Target, the penicillinase repressor of Lacticaseibacillus paracasei: MKIGMLTKRELQIMQILWNSATALSVREITSLSDNLSQNTVQAVLRKLLSEHVIEVDGIGQSGTVHTRNFIASLSQEDYFKKIMSPSALKNLVSHFIDSTTETSEIDELASLVREKQKDLRKNSK

Starting antibody Fv, numbered sequentially along each chain: VH: EVQLVQSGAEVKKPGESLRISCKGSGYDFNNNFTEWVRQMPGKGLEWMGDILPKLSFINYSPSFQGHVTISADKSISTAYLQWSSLKASDTAMYYCARERFTRKKYDTYWGQGTLVTVSS VL: DIVMTQTPLSLPVTPGEPASISCKSSQSFDDDDDDNQYLTWYLQKPGQSPQLLIYWASTRASGVPDRFSGSGSGTDFTLKISRVEAEDVGVYYCQNINVEYITFGQGTKLEIK

The two are predicted to dock like this:
């Protein structure tokens, strides 16, 4: 998927979806946004569907009306990886490593790096 | 180039079934909404519903919910509008349209229309 | 559901004069952000399929003359034609788009006096 920078309102909606454990209805997204009208949320969701940034995860019910629930198909990690320079990404990872105080997190990261090093050395022969 | 080619005019009697078609070419049909719009003689445009084929995501206007069926065949890039039992009040021009909705641009591309006449 | 109300419904105009068509939405887009005014204008000339004139309230579609302009935000939107020409006759529709439905206004029939 080729994705440029999200607009302000697209990003507000995507952040709501990325922070949610479940798919959300238009009403739920609007309620969580604090400052977007339902009409705006609905229009932006249509744009996001048309560009495959989100998907429909199921049909819920609100009162006596069937509702649709939306979920991000573009992950937050993939979005920021795409719009940040390689050097900015490295700096972000460095700052994350420097700020962590949990040895279990550092051990996990070290394992991932070691596994990737093995892969790259095996394929560069 | 983008094209939407609709099936030909139909003359039907009340109670008969009908399926009309809209074939899209020159774009990714499965990843685009196809709209259906009715225009009764001398009247305005009425949105009937749409379909996003890849997701099987179908919407109906409340006025048409339960009265028509919208579907698509992804393998031949064709959307359908179907009645199980036509009424004289279904006499109208029916348009399909492709919506292109991106972060930077909005476009619509329209078929030529299908005239449906329902009379006894 | 959203209702789009157009005024006037009939608009006779002398060639060369300006024309203005109003569209009011029953629900608001956010007033402080023009980037998200997803309001569309169409012209349907006699015997033709509708054609896109304006999208996102104020952006002219490709090939549309600059005598056509759109404006507005929130609930109130306007299409203006600075100098009406004979080829501008037809019915003008505003349109709202959302994830589950689309709504057209009733149409404004523009005629030459």
């Amino acid at each position: 998927m080729k994705i440029g920078m999200l607009t302000k309102r697209e990003l507000q909606i995507m952040q709501i979806l990325w922070n949610s454990a479940t798919a959300l209805s238009v009403r739920e997204i609007t309620s969580l946004s604090d400052n977007l009208s339902q009409n705006t949320v609905q229009a932006v969701l249509r744009k996001l569907l048309s560009e495959h940034v989100i998907e429909v995860d199921g049909i819920g019910q609100s009162g006596t009306v069937h509702t649709r629930n939306f979920i991000a198909s573009l992950s937050q990690e993939d979005y920021f990886k795409k719009i940040m320079s390689p050097s900015a990404l490295k700096n972000l990872v460095s700052h994350f490593i420097d700020s962590t105080t949990e040895t279990s997190e550092i051990d996990e990261l070290a394992s991932l790096v070691r596994e990737k090093q093995k892969d790259l050395r095996k394929n560069s022969k | 180039e983008v094209q939407l080619v609709q099936s030909g005019a139909e003359v039907k009697k009340p109670g008969e079934s009908l399926r009309i078609s809209c074939k899209g070419s020159g774009y990714d049909f499965n990843n685009n909404f196809t709209e259906w719009v009715r225009q009764m003689p001398g009247k305005g445009l009425e949105w009937m519903g749409d379909i996003l084929p890849k997701l099987s995501f179908i919407n109906y206007s409340p006025s048409f919910q339960g009265h028509v069926t919208i579907s698509a065949d992804k393998s031949i890039s064709t959307a359908y509008l179907q009645w199980s039992s036509l009424k004289a009040s279904d006499t109208a021009m029916y348009y399909c349209a492709r919506e292109r909705f991106t972060r930077k641009k909005y476009d619509t591309y329209w078929g030529q229309g299908t005239l449906v006449t329902v009379s006894s | 559901d959203i209702v789009m109300t157009q005024t006037p419904l009939s608009l006779p105009v002398t060639p060369g004069e300006p024309a203005s068509i109003s569209c009011k939405s029953s629900q608001s887009f956010d007033d402080d952000d023009d980037d998200n005014q997803y309001l569309t204008w169409y012209l349907q000339k006699p015997g033709q399929s509708p054609q896109l004139l304006i999208y996102w309230a104020s952006t002219r579609a490709s090939g549309v003359p600059d005598r056509f302009s759109g404006s507005g935000s929130g609930t109130d939107f306007t299409l203006k034609i600075s100098r009406v020409e004979a080829e501008d006759v037809g019915v003008y529709y505003c349109q709202n788009i959302n994830v589950e439905y689309i709504t057209f206004g009733q149409g404004t029939k523009l005629e030459i006096k």

All structures and binding outcomes here are predicted from models of the complex, not measured.

## Variant 1

Heavy-chain F101->Y and R103->G, with light-chain Q37->I, make computed binding go up. In CDR-H3, the new tyrosine keeps the contact with target K47 and trades R46 for S50. Glycine gives up the arginine's contacts with target E10 and E51 almost entirely, while light-chain position 37 stays off the interface. Elsewhere, two hydrogen bonds disappear, but light-chain D32 gains a salt bridge to target K8 and light-chain D35 bonds to the target R9 backbone. These acidic partners for a basic patch may help, though no substitution can be credited alone. This variant becomes the current lead.

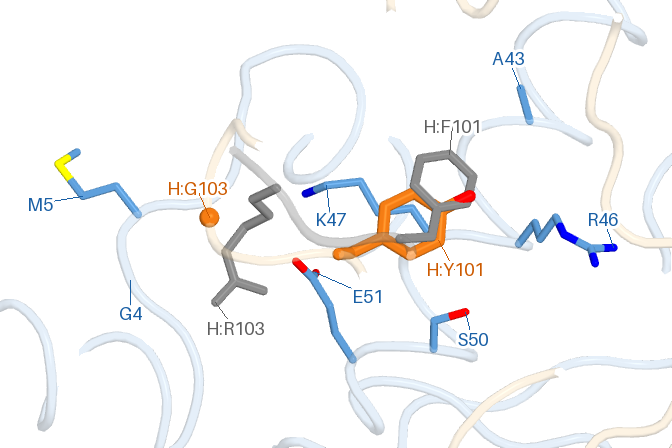
Heavy-chain R103->G and F101->Y near target R46, K47, S50 and E51, with old side chains gray, new ones orange and target residues blue. Each close-up shows one of several predicted models, with close polar atoms joined by dashes; the text goes by what most predictions agree on, which may be fewer bonds.

## Variant 2

Heavy-chain F33->A with light-chain N96->T and V99->E is predicted to destabilize the complex severely, leaving no reliable binding orientation. In the current lead, heavy-chain F33 rests against target R46 and L49, and light-chain V99 nestles among target Q42, L45, R46 and F70. Removing a ring and putting charge into a partly hydrophobic site could each be costly. Light-chain N96 only grazes target N39.

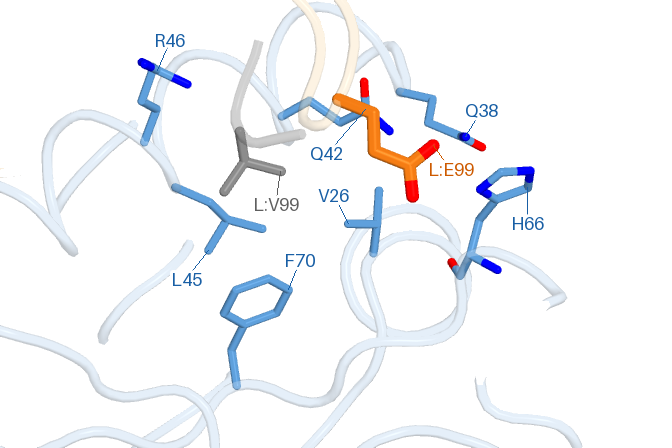
Light-chain V99->E, laid onto the earlier design's pose, among target Q42, L45, R46 and F70.

## Variant 3

With heavy-chain F57->T and G103->R and light-chain Y101->N, the antibody is far less likely to bind, by the model, and cannot be placed with confidence. The starting design accommodated arginine at heavy-chain 103, and light-chain Y101 only brushes target Q42. Suspicion therefore falls on CDR-H2, where threonine probably cannot replace a ring spanning target L49, V56 and R68.

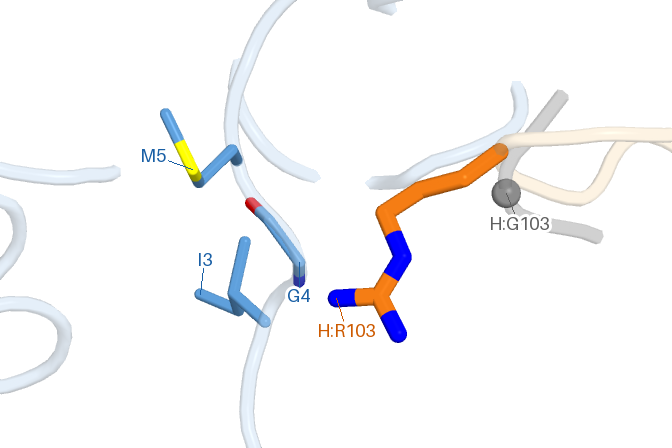
Heavy-chain G103->R beside target I3, G4 and M5.

## Variant 4

Light-chain D30->A, D34->N and Y101->R bring computed binding down. Alanine cannot make the aspartate's side-chain hydrogen bonds to target S37 and T40, N34 leaves target K8, and R101 lies near target R46, a like charge. The rest of CDR-L1 exchanges several contacts around target T7 to R9. All three substitutions add net positive charge, which may suit this basic surface poorly.

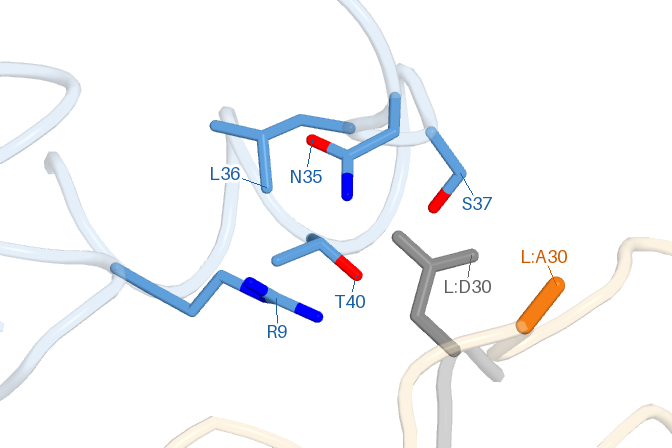
Light-chain D30->A near target R9, S37 and T40.

## Variant 5

Combining heavy-chain L55->V with light-chain D34->E and N98->I is predicted to destabilize the complex greatly. The shorter valine loses target E55, and the glutamate loses target K8. Isoleucine keeps the backbone bond to target R46 but sets a branched, nonpolar group against target Q42, where asparagine made a hydrogen bond. Light-chain D30 also loses its bonds to target S37 and T40, so the cost may be spread across several loops.

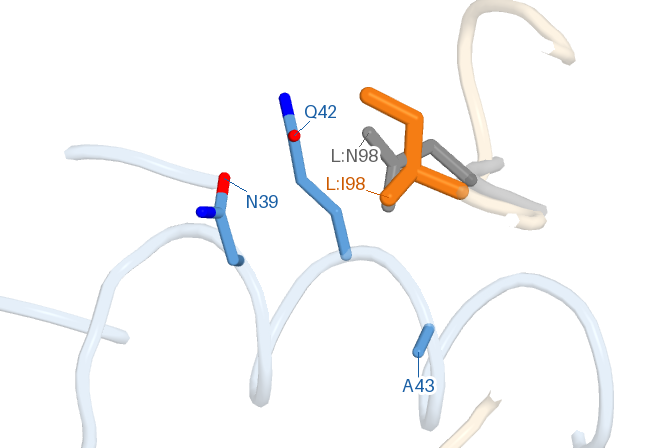
Light-chain N98->I beside target N39, Q42 and A43.

## Variant 6

After heavy-chain N31->Y and Y101->E and light-chain Y38->Q, computed binding falls sharply, and no dependable arrangement emerges. The original residues touch target H52, K47 and S50, and A43 and V44, respectively. Two rings lying against the target's helix give way to flexible polar chains, plausibly sacrificing close packing.

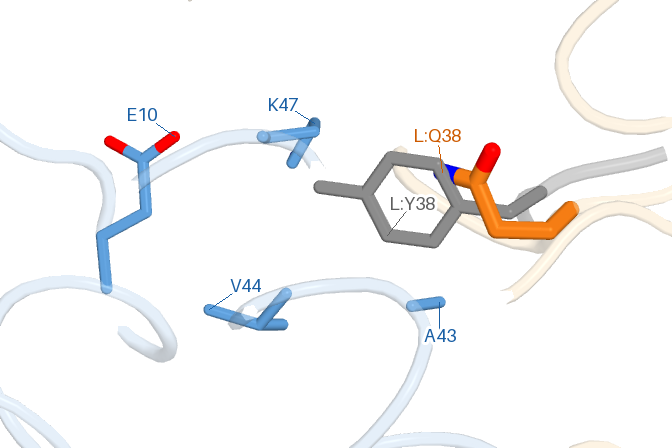
Light-chain Y38->Q near target A43, V44 and K47.

## Variant 7

Heavy-chain F33->W plus light-chain D30->S leaves the antibody much less likely to bind, by the model, with its position unresolved. Tryptophan may be too bulky for the phenylalanine's space beside target R46 and L49. Serine is shorter than aspartate but could still hydrogen-bond to target S37 and T40.

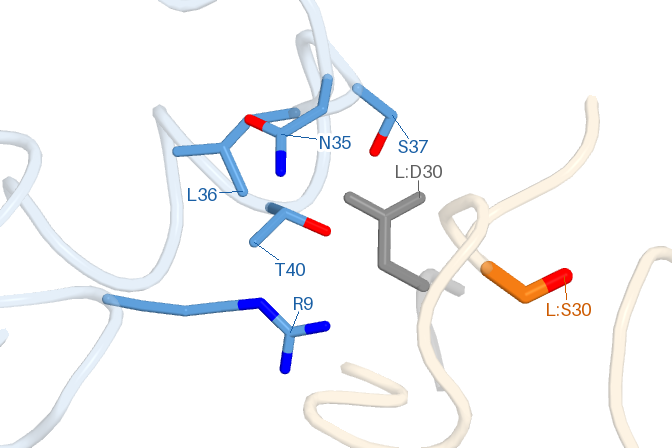
Light-chain D30->S near target L36, S37 and T40.

## Variant 8

Light-chain F29->L and Y38->Q send computed binding steeply down, again without a trustworthy complex. F29 hardly reaches target N39, whereas Y38 covers target A43 and V44. Both variants carrying Q38 fare badly, suggesting that these small nonpolar residues favor a ring, although neither tests the substitution alone.

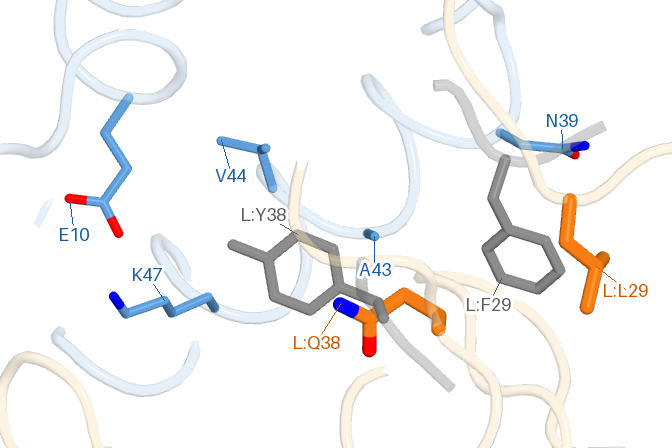
Light-chain Y38->Q and F29->L near target N39, A43, V44 and K47.

## Variant 9

Light-chain F29->Y and I97->L leave computed binding about level. Tyrosine sits more firmly against target N39, leucine preserves the contact with target R46, and heavy-chain K54 reaches target H52. These conservative substitutions appear tolerated, but are not carried forward.

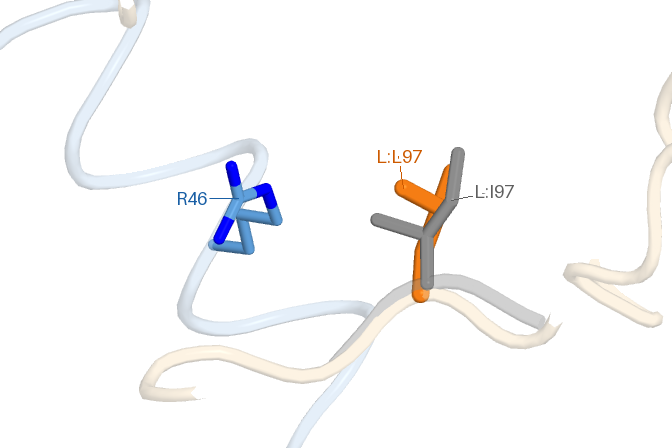
Light-chain I97->L beside target R46.

## Variant 10

Heavy-chain F33->M with light-chain N36->D is predicted neither to stabilize nor to destabilize the complex appreciably. Methionine only skims target R46 and S50, yet its similar size and flexibility may fit where alanine and tryptophan seem not to. Aspartate keeps the bond to target R9, made through its backbone, and light-chain E100 gains one to target Q42. The current lead stays.

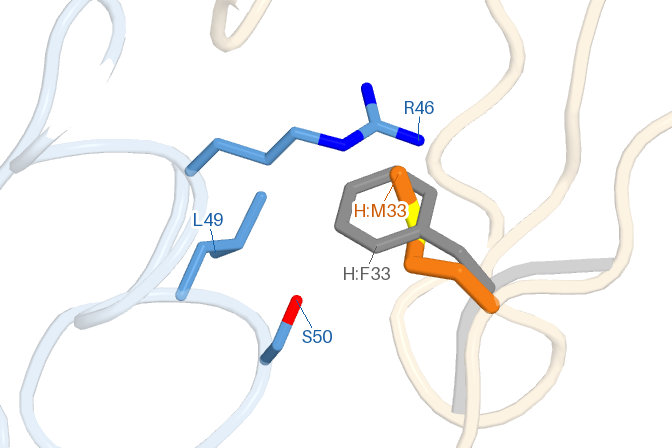
Heavy-chain F33->M near target R46, L49 and S50.

## Variant 11

Heavy-chain Y101->R and light-chain N96->L are predicted to destabilize the complex heavily, and the model settles on no clear orientation. Arginine replaces the ring against target K47 and S50, while leucine replaces a marginal contact with target N39. Variants with either charge at heavy-chain 101 have now fared badly, hinting that an uncharged aromatic suits it best.

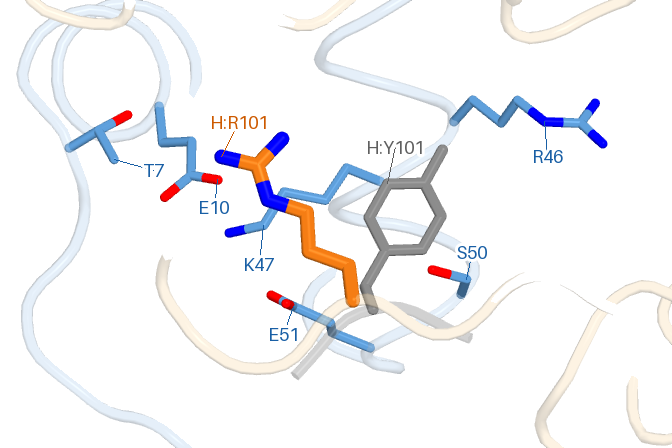
Heavy-chain Y101->R near target R46, K47, S50 and E51.

## Variant 12

With heavy-chain N31->T and L55->W and light-chain D35->N, the antibody is about as likely to bind, by the model. Threonine adds a hydrogen bond to target H52, and tryptophan extends the leucine's contact from target E55 to L49 and V56. Asparagine, however, loses the bonds to target T7 and R9, including a salt bridge. Gains and losses may cancel, and none of the three is kept.

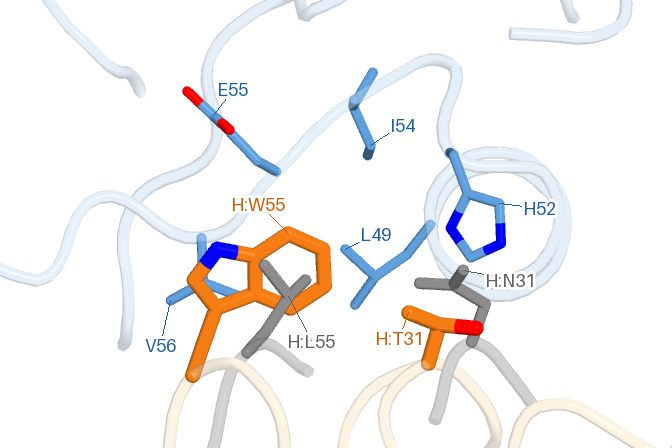
Heavy-chain L55->W and N31->T near target L49, H52, E55 and V56.

## Variant 13

Heavy-chain L55->Y and light-chain N98->G are predicted to stabilize the complex. Tyrosine covers target V56 as well as E55. Glycine loses the side-chain contacts with target Q42 but retains the backbone bond to R46, and neighboring light-chain V99 gains another bond to target Q42. Heavy-chain F57 and E99 add packing against target F70 and R46, respectively. A broader ring and a more pliable CDR-L3 may both contribute, and this variant becomes the current lead.

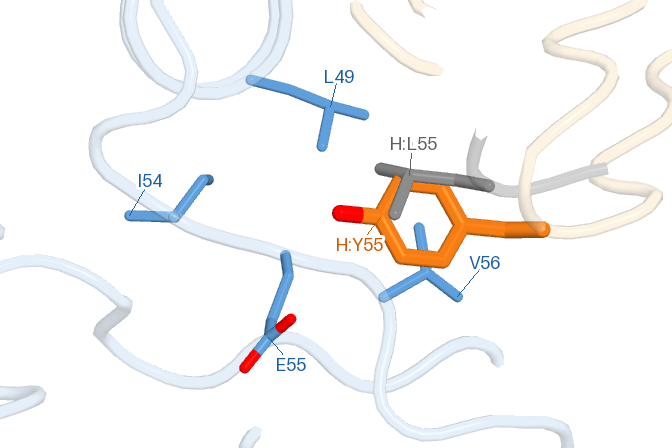
Heavy-chain L55->Y beside target L49, E55 and V56.

## Variant 14

Computed binding holds roughly steady with heavy-chain N31->D and light-chain D30->S. The new aspartate still touches target H52, while serine loses the hydrogen bonds to target S37 and T40. New contacts with target K47 and E51 may offset this and some lost packing at V44 and R46. Neither substitution is kept, but the tolerance of serine points toward heavy-chain W33 as the problem in variant 7.

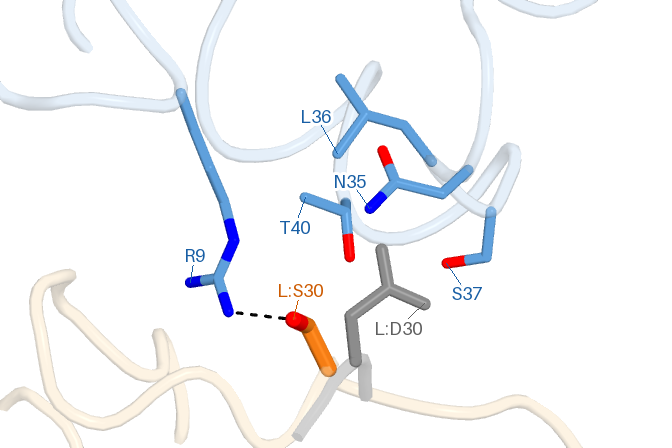
Light-chain D30->S near target R9, S37 and T40.

## Variant 15

Light-chain F29->Y and D30->S make little difference to computed binding. Tyrosine again meets target N39, and this time serine does hydrogen-bond to target S37 and T40. Light-chain position 30 therefore seems not to require a charge. The current lead is unchanged.

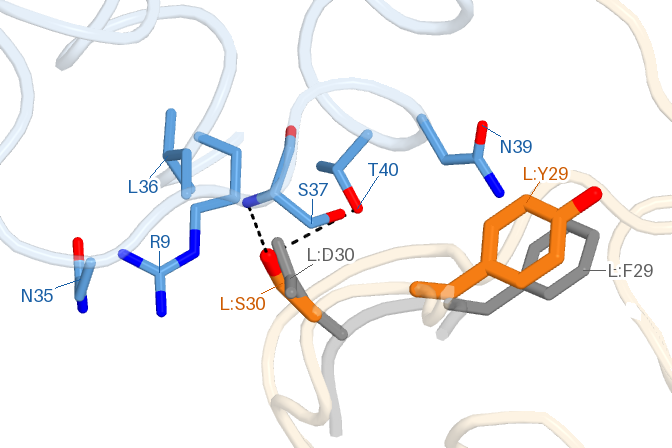
Light-chain D30->S and F29->Y near target S37, N39 and T40.

## The resulting design

Variant 13 is the best overall, carrying heavy-chain L55->Y, F101->Y and R103->G and light-chain Q37->I and N98->G. By the model, it is far more likely to bind than the starting antibody, though its interface is predicted with only moderate confidence.

Final sequence: VH: EVQLVQSGAEVKKPGESLRISCKGSGYDFNNNFTEWVRQMPGKGLEWMGDILPKYSFINYSPSFQGHVTISADKSISTAYLQWSSLKASDTAMYYCARERYTGKKYDTYWGQGTLVTVSS VL: DIVMTQTPLSLPVTPGEPASISCKSSQSFDDDDDDNIYLTWYLQKPGQSPQLLIYWASTRASGVPDRFSGSGSGTDFTLKISRVEAEDVGVYYCQNIGVEYITFGQGTKLEIK

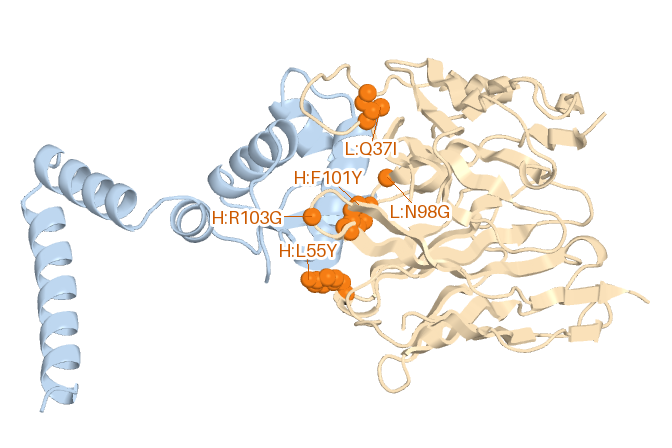
The final complex, with the target pale blue, the antibody pale orange and side chains that differ from the start as orange spheres.

## What the predictions favor

The modeled interface centers on target R46, held by salt bridges from heavy-chain E35, D50 and E99, none of which was varied. Around it, the predictions favor aromatics: heavy-chain Y55 and F57 over target E55, V56 and L49, heavy-chain Y101 against target K47 and S50, and light-chain Y38 over target A43 and V44. They also favor phenylalanine or methionine at heavy-chain 33, nonpolar light-chain V99 near target L45 and F70, and glycine at light-chain 98 and heavy-chain 103. In CDR-L1, acidic residues suit target K8 and R9, and aspartate or serine at position 30 suits target S37 and T40.

The predictions disfavor much smaller or larger residues at heavy-chain 33, charge at heavy-chain 101 or light-chain 99, and polar replacements for heavy-chain F57 or light-chain Y38. Because every variant combines substitutions, each preference remains an inference.